# Substitutions in a minibinder against chorismate mutase

Target, chorismate mutase: MPQETQPLPEPSTPQDPVLAAYRKSIDNIDAALIHILAERFRITQAVGEYKAKVTLPPADPDREARQIARLRKLSEEADLDPEFSEKFLRFIIDEVIRHHEKARGS

Starting binder: SKELYEKGKEVLEKIKAVDGDAEELQSAIEQLIELSLQEVKESNDIGKKGLYKAIILFLALILMDVEDAQTPVEVMVFQKMAIQLARLFVKVSQ

Backbone model:
Amino acid sequence: MPQETQPLPEPSTPQDPVLAAYRKSIDNIDAALIHILAERFRITQAVGEYKAKVTLPPADPDREARQIARLRKLSEEADLDPEFSEKFLRFIIDEVIRHHEKARGS
Amino acid sequence: SKELYEKGKEVLEKIKAVDGDAEELQSAIEQLIELSLQEVKESNDIGKKGLYKAIILFLALILMDVEDAQTPVEVMVFQKMAIQLARLFVKVSQ
């Protein structure tokens, strides 16, 4: 199969080594984040399966609220938007639950 | 910096030495968060600042996982993730 959908490469002579260094640093950050995130998904799914197998109780909602407040405060201190951080957490939690539970409960 | 690198290695060894103790793991994670916050405030390298911010976000998530852990087995599982983040911190701090 010929490769027809691959975009053409950029011109062969990138001329700004400062810009190239920034691009490489961003690529390294993205790779590290994706790897860590993938591992977290594997681990939290395994923990969820273990908890279901041994019938452990669910999380404490009051503790969850305090944890979210701490996440938001740390985000502000790190100059990271606390709304983004909270949405990121909720998306991850929801995806793990959605993937794991709804297909089985029916 | 050399001081940050050495402090990061110290915290990495603390995390590695935890043996299912959630409170010890929480304390070591909090130390690494504090070191990472220092670098976000002090670094002028935009790429390194981004890495330290990502480390903080993921450490906060792991801290929540450790706090919710009900067994030493769960603590040991999250310890592995914390080790990975501590190693990333040490690498960035070189």
């Amino acid at each position: 199969m010929p490769q027809e959908t691959q975009p053409l490469p950029e011109p062969s002579t990138p001329q700004d080594p400062v810009l190239a260094a920034y691009r490489k640093s961003i690529d390294n950050i993205d790779a590290a984040l994706i790897h860590i995130l993938a591992e977290r998904f594997r681990i939290t799914q395994a923990v969820g399966e273990y908890k279901a197998k041994v019938t452990l109780p669910p999380a404490d909602p009051d503790r969850e609220a305090r944890q979210i407040a701490r996440l938001r405060k740390l985000s502000e201190e790190a100059d990271l938007d606390p709304e983004f951080s909270e949405k990121f957490l909720r998306f991850i939690i929801d995806e793990v639950i959605r993937h794991h539970e709804k297909a089985r409960g029916s | 910096s050399k001081e940050l690198y050495e402090k990061g290695k110290e915290v990495l060894e603390k995390i590695k030495a935890v043996d299912g103790d959630a409170e010890e793991l929480q304390s070591a994670i909090e130390q690494l968060i504090e070191l990472s916050l220092q670098e976000v405030k002090e670094s002028n390298d935009i790429g390194k600042k981004g890495l330290y911010k990502a480390i903080i976000l993921f450490l906060a998530l792991i801290l929540m996982d450790v706090e919710d852990a009900q067994t030493p087995v769960e603590v040991m599982v999250f310890q592995k993730m914390a080790i990975q983040l501590a190693r990333l911190f040490v690498k960035v701090s070189q």

All structures here are predicted, and every binding outcome is computed from them rather than measured.

## Helix 3 opposite the target's Asp79 and Gln67

Problem: The binder's Lys53 forms a salt bridge with target Asp79 and hydrogen-bonds to its backbone. Following Lys53Met, how does binding compare with that of the parent, the best design so far?

Solution: It is predicted to be far worse, so the starting design remains the parent. No reliable pose emerges, probably because methionine can supply neither polar interaction.

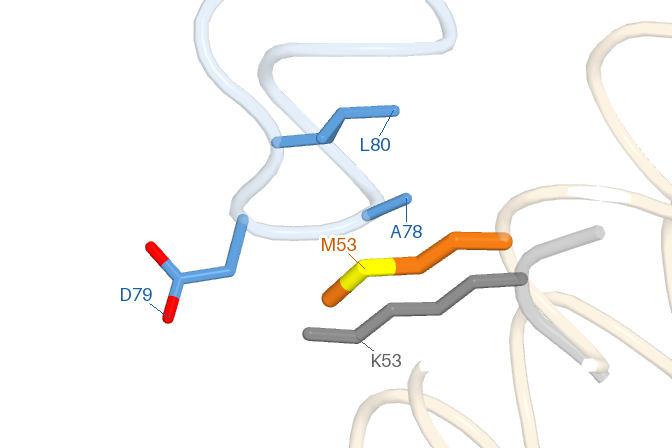
Lys53Met is shown by target Ala78, Asp79 and Leu80, with the old side chain gray, the new one orange and target residues blue. These views use one predicted model apiece and draw its polar contacts as dashes; only those that persist from model to model count as bonds in the text.

Problem: The binder's Met64 rests against target Gln67 and Leu89. If the parent acquires Met64Val, which way does binding move?

Solution: Downward, in the prediction, and the binder's placement becomes uncertain. Valine may be too short to reach across.

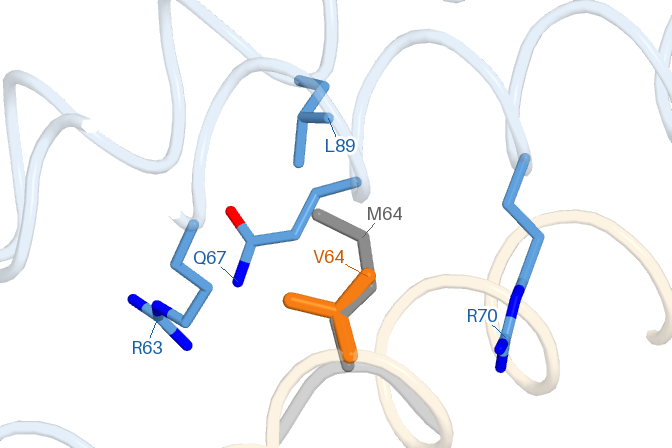
Met64Val appears with target Arg63, Gln67, Arg70 and Leu89.

Problem: If Met64Glu replaces that same methionine, does the binder hold on any differently?

Solution: Yes, it is expected to lose much of its hold, with no dependable pose. A charge beside target Leu89 is probably costly.

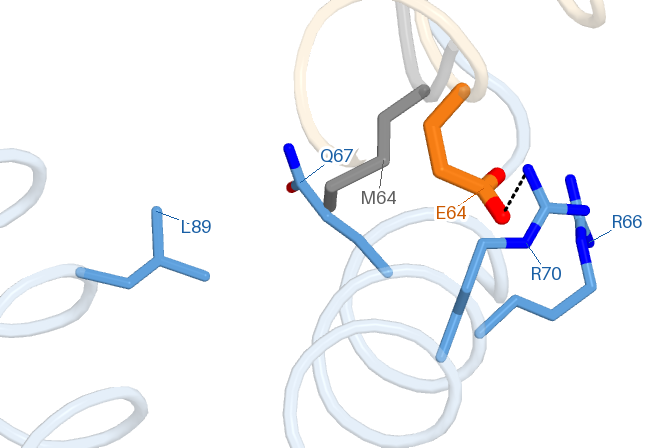
Met64Glu appears with target Arg66, Gln67, Arg70 and Leu89.

## Along the binder's helices 3 and 4

Problem: Leu88, on binder helix 4, touches target Ala32. How does Leu88Phe compare with the parent?

Solution: Predicted binding is comparable, so the substitution is not kept. The ring meets target Ala32 and Ile36, while binder Phe78 gains target Val47 and binder Gln84 gains target Glu39. These added contacts bring no evident benefit.

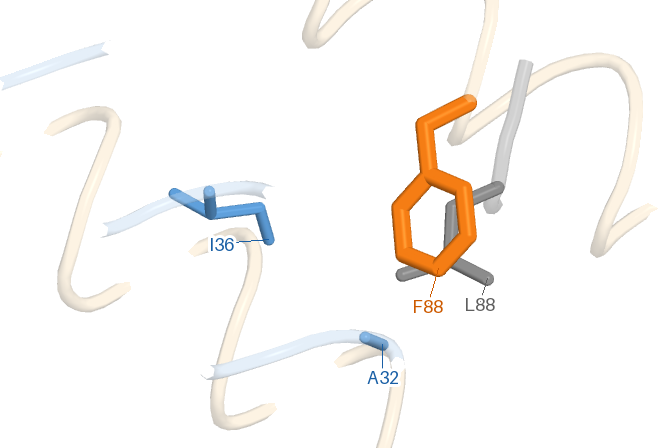
Leu88Phe is drawn beside target Ala32 and Ile36.

Problem: Glu67, on binder helix 3, hydrogen-bonds to target Gln67 and forms a salt bridge with target Arg70. Where does Glu67Arg send binding?

Solution: Sharply downward, by computation, leaving no trustworthy pose. Reversing the charge likely turns attraction to target Arg70 into repulsion.

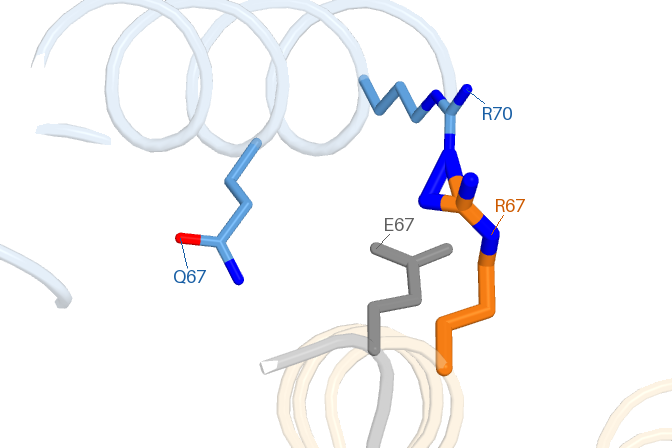
Glu67Arg is drawn beside target Gln67 and Arg70.

Problem: Met81, on binder helix 4, lies against target Arg40 and Ile43. Does Met81Trp change the hold?

Solution: Yes, the modelled hold weakens, and the new contacts are unclear. A rigid indole may not fit where flexible methionine does.

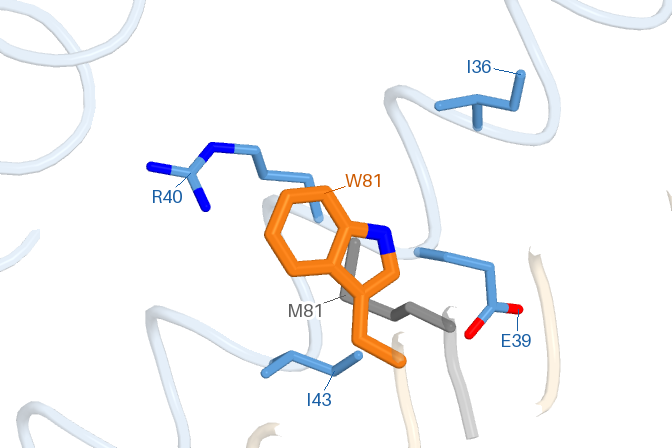
Met81Trp is shown with target Ile36, Glu39, Arg40 and Ile43.

Problem: Ala60, on binder helix 3, only grazes target Leu71 and Leu74. How does the binder fare after Ala60Gly?

Solution: It is predicted to bind worse. Glycine brushes target Leu71 alone, although binder Phe78 gains target Val47. With so little contact at stake, glycine's tendency to loosen helices is a plausible cause.

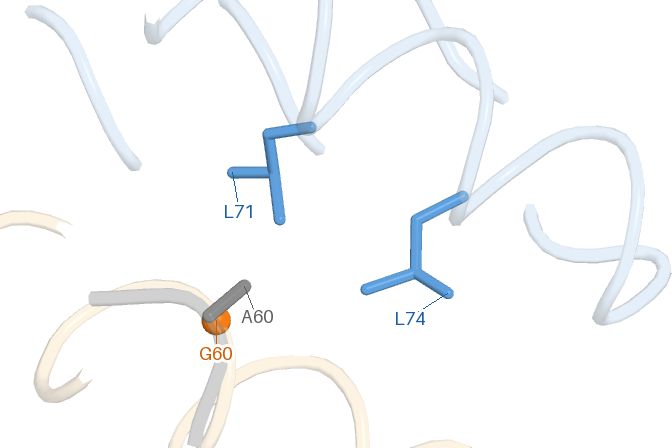
Ala60Gly is shown with target Leu71 and Leu74.

Problem: Glu74, on binder helix 4, touches target Val47 and forms a salt bridge with target Lys51. Which direction does binding take with Glu74Lys?

Solution: The prediction points downward, without a settled pose. The new lysine probably repels the one on the target.

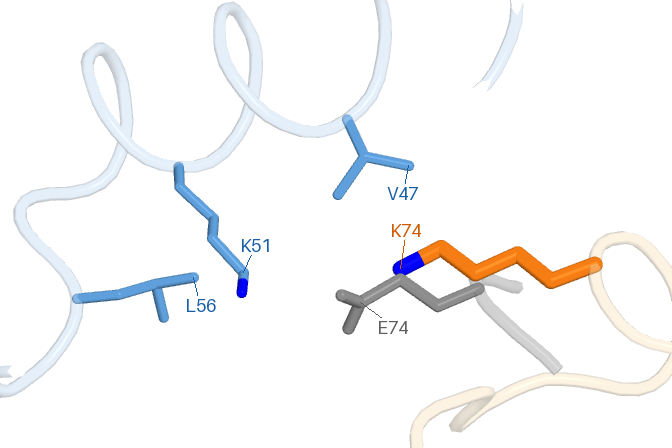
Glu74Lys appears near target Val47, Lys51 and Leu56.

Problem: Asp68, on binder helix 3, pairs with target Arg63 and hydrogen-bonds to target Gln67. Does swapping in Asp68Ile alter the grip?

Solution: Yes, the computed grip is far weaker, and the binder cannot be placed reliably. Isoleucine can make neither the salt bridge nor the hydrogen bond, which likely explains the loss.

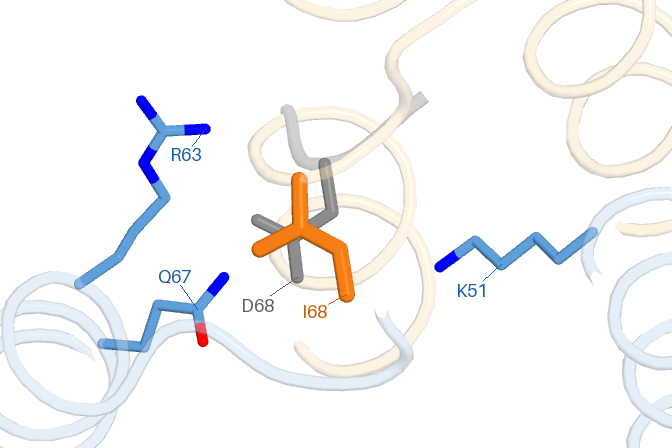
Asp68Ile appears near target Lys51, Arg63 and Gln67.

## The binder's helix 2 and the later turns of helix 3

Problem: Val40, on binder helix 2, sits against target Ala78. Following Val40Met, how does binding compare?

Solution: It is predicted to be about the same, and valine stays. Methionine also meets just target Ala78, so its length seems to add little, even with binder Gln84 now touching target Glu39.

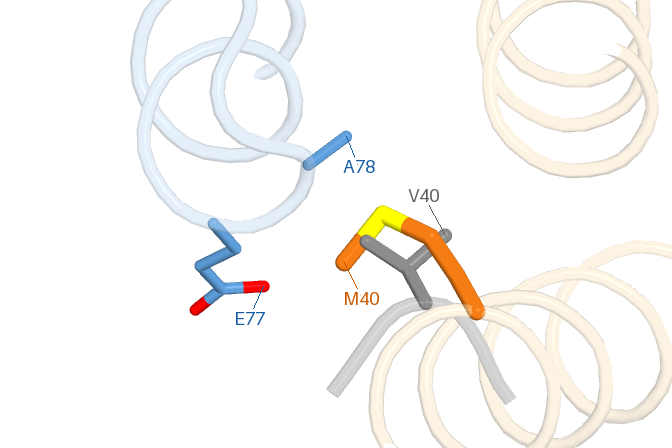
Val40Met is drawn with target Glu77 and Ala78.

Problem: Leu61, on binder helix 3, contacts target Arg40, Phe88 and Leu89. Which way does Leu61Val move binding?

Solution: Probably nowhere; the prediction stays flat and the parent stands. Valine keeps target Arg40 and Phe88 but loses Leu89, while binder Leu57 gains target Ser85. A smaller hydrophobic side chain is apparently tolerated.

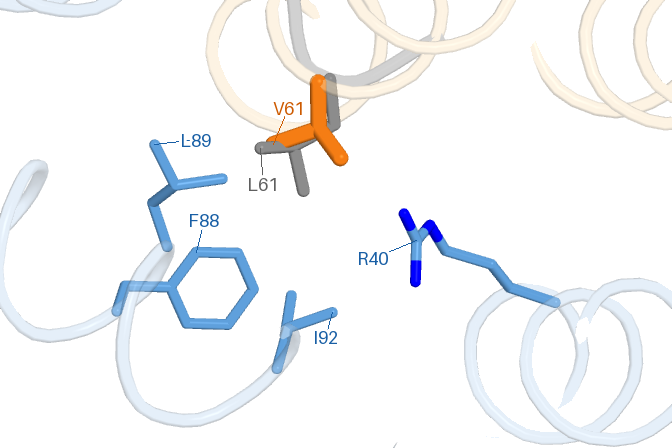
Leu61Val is drawn with target Arg40, Phe88, Leu89 and Ile92.

Problem: The binder's Glu67 is a polar partner of target Gln67 and Arg70. Does the Glu67Trp variant hold on differently?

Solution: Yes, its predicted hold is far poorer, with no clear pose. Since neutral tryptophan and positive arginine both fare badly, losing the carboxylate, or adding bulk, may be enough without any repulsion.

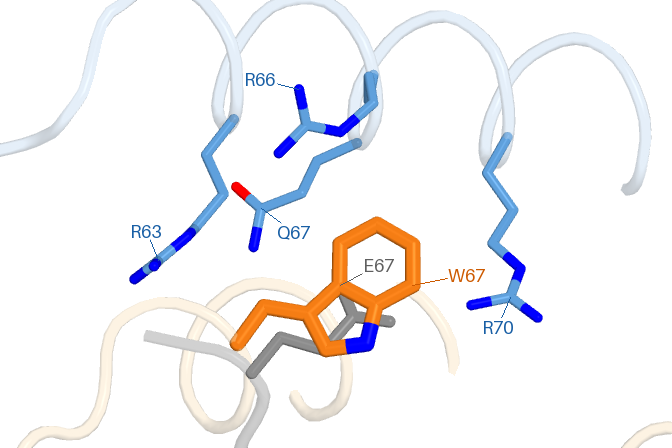
Glu67Trp is shown among target Arg63, Arg66, Gln67 and Arg70.

Problem: The binder's Leu61 still lies against target Arg40, Phe88 and Leu89. How does Leu61Phe compare with the parent?

Solution: It is predicted to bind better and becomes the new parent. The ring contacts target Leu71, Phe88, Leu89 and Ile92, and binder Leu57 gains target Ser85. Phenylalanine probably fills hydrophobic space that both leucine and valine leave open.

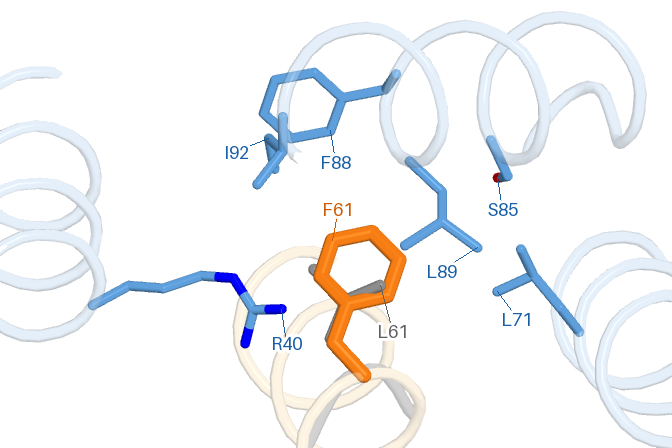
Leu61Phe is shown among target Arg40, Leu71, Ser85, Phe88, Leu89 and Ile92.

Problem: Ile62, next along binder helix 3, has no lasting contact with the target. If this parent acquires Ile62Thr, where does binding go?

Solution: Upward, by computation, so Thr62 is carried forward with Phe61. Threonine only skims target Arg40, and the contacts do not explain the gain.

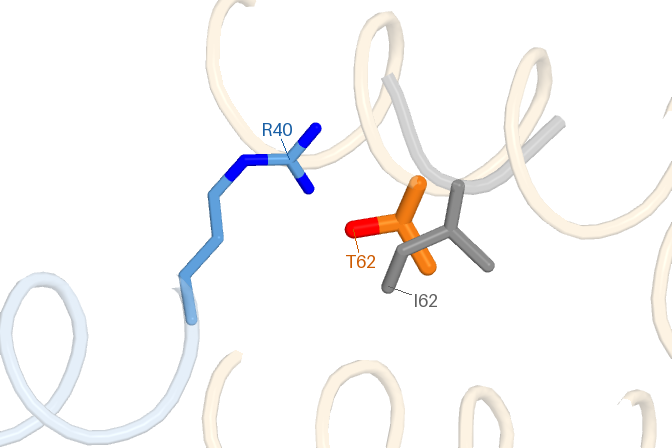
Ile62Thr appears beside target Arg40.

Problem: The binder's Met64 now touches target Gln67, Leu71 and Leu89, with a backbone hydrogen bond to that glutamine. Does Met64Val change this parent's hold?

Solution: Yes, the predicted hold falls steeply, and methionine stays. Valine touches only target Gln67. Binder Leu57 loses target Ser85, binder Phe61 loses target Ile92, and binder Glu67 loses its hydrogen bond to target Gln67. As in the earlier step, valine seems too short, and here its neighbors appear to suffer too.

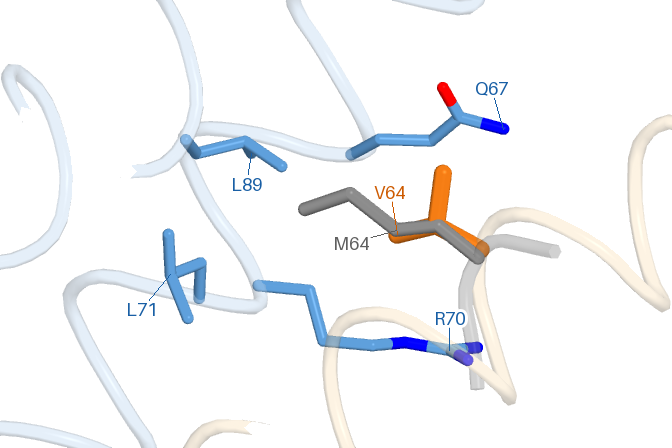
Met64Val appears beside target Gln67, Arg70, Leu71 and Leu89.

## Helix 3 opposite the target's Leu33 and Ile36

Problem: The binder's Ala54 scarcely reaches target Leu33. After Ala54Leu, how does binding compare?

Solution: It is expected to be better, and Leu54 joins the parent. Leucine nestles against target Ala32, Leu33 and Ile36, likely filling a hydrophobic gap. Binder Phe58 gains target Leu33, though binder Met64 loses its backbone hydrogen bond to target Gln67.

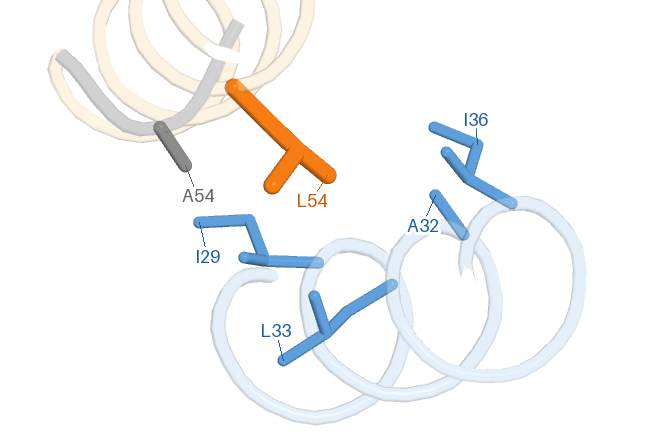
Ala54Leu is drawn with target Ile29, Ala32, Leu33 and Ile36.

Problem: The binder's Phe58 lies among target Leu33, Ile36, Leu37, Arg40 and Phe88. Which way does Phe58Ile take binding?

Solution: Downward, in the prediction, so phenylalanine remains. Isoleucine retains only target Ile36, presumably lacking the breadth to span both target helices.

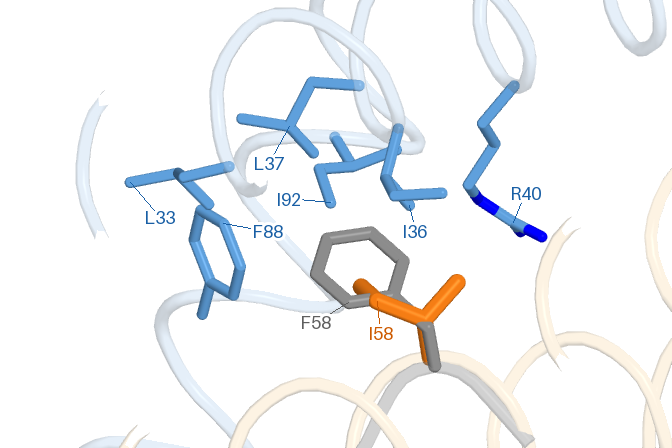
Phe58Ile is drawn with target Leu33, Ile36, Leu37, Arg40, Phe88 and Ile92.

## The whole interface

The best design carries Ala54Leu, Leu61Phe and Ile62Thr, and is predicted to bind far better than the start.

Final binder: SKELYEKGKEVLEKIKAVDGDAEELQSAIEQLIELSLQEVKESNDIGKKGLYKLIILFLAFTLMDVEDAQTPVEVMVFQKMAIQLARLFVKVSQ

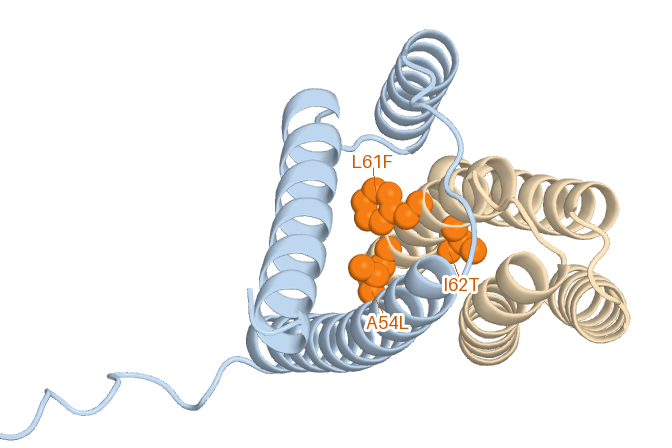
The final complex shows the target in pale blue and the binder in pale orange, with side chains that differ from the start as orange spheres.

The predictions favor a hydrophobic core on binder helix 3: leucine at 54, phenylalanines at 58 and 61, and a long, flexible methionine at 64. Together these cover target Leu33, Ile36, Leu71, Phe88, Leu89 and Ile92. Threonine is preferred to isoleucine at binder position 62, for unclear reasons.

Around that core they favor complementary charges, with binder Lys53, Glu67, Asp68 and Glu74 facing target Asp79, Arg70, Arg63 and Lys51, respectively.

They disfavor removing or reversing those binder charges, as well as valine or glutamate at 64, isoleucine at 58, glycine at 60 and tryptophan at 81. Added bulk appears to help where hydrophobic space awaits it, as at 54 and 61, while the larger side chains tried at 40 and 88 leave predicted binding about the same.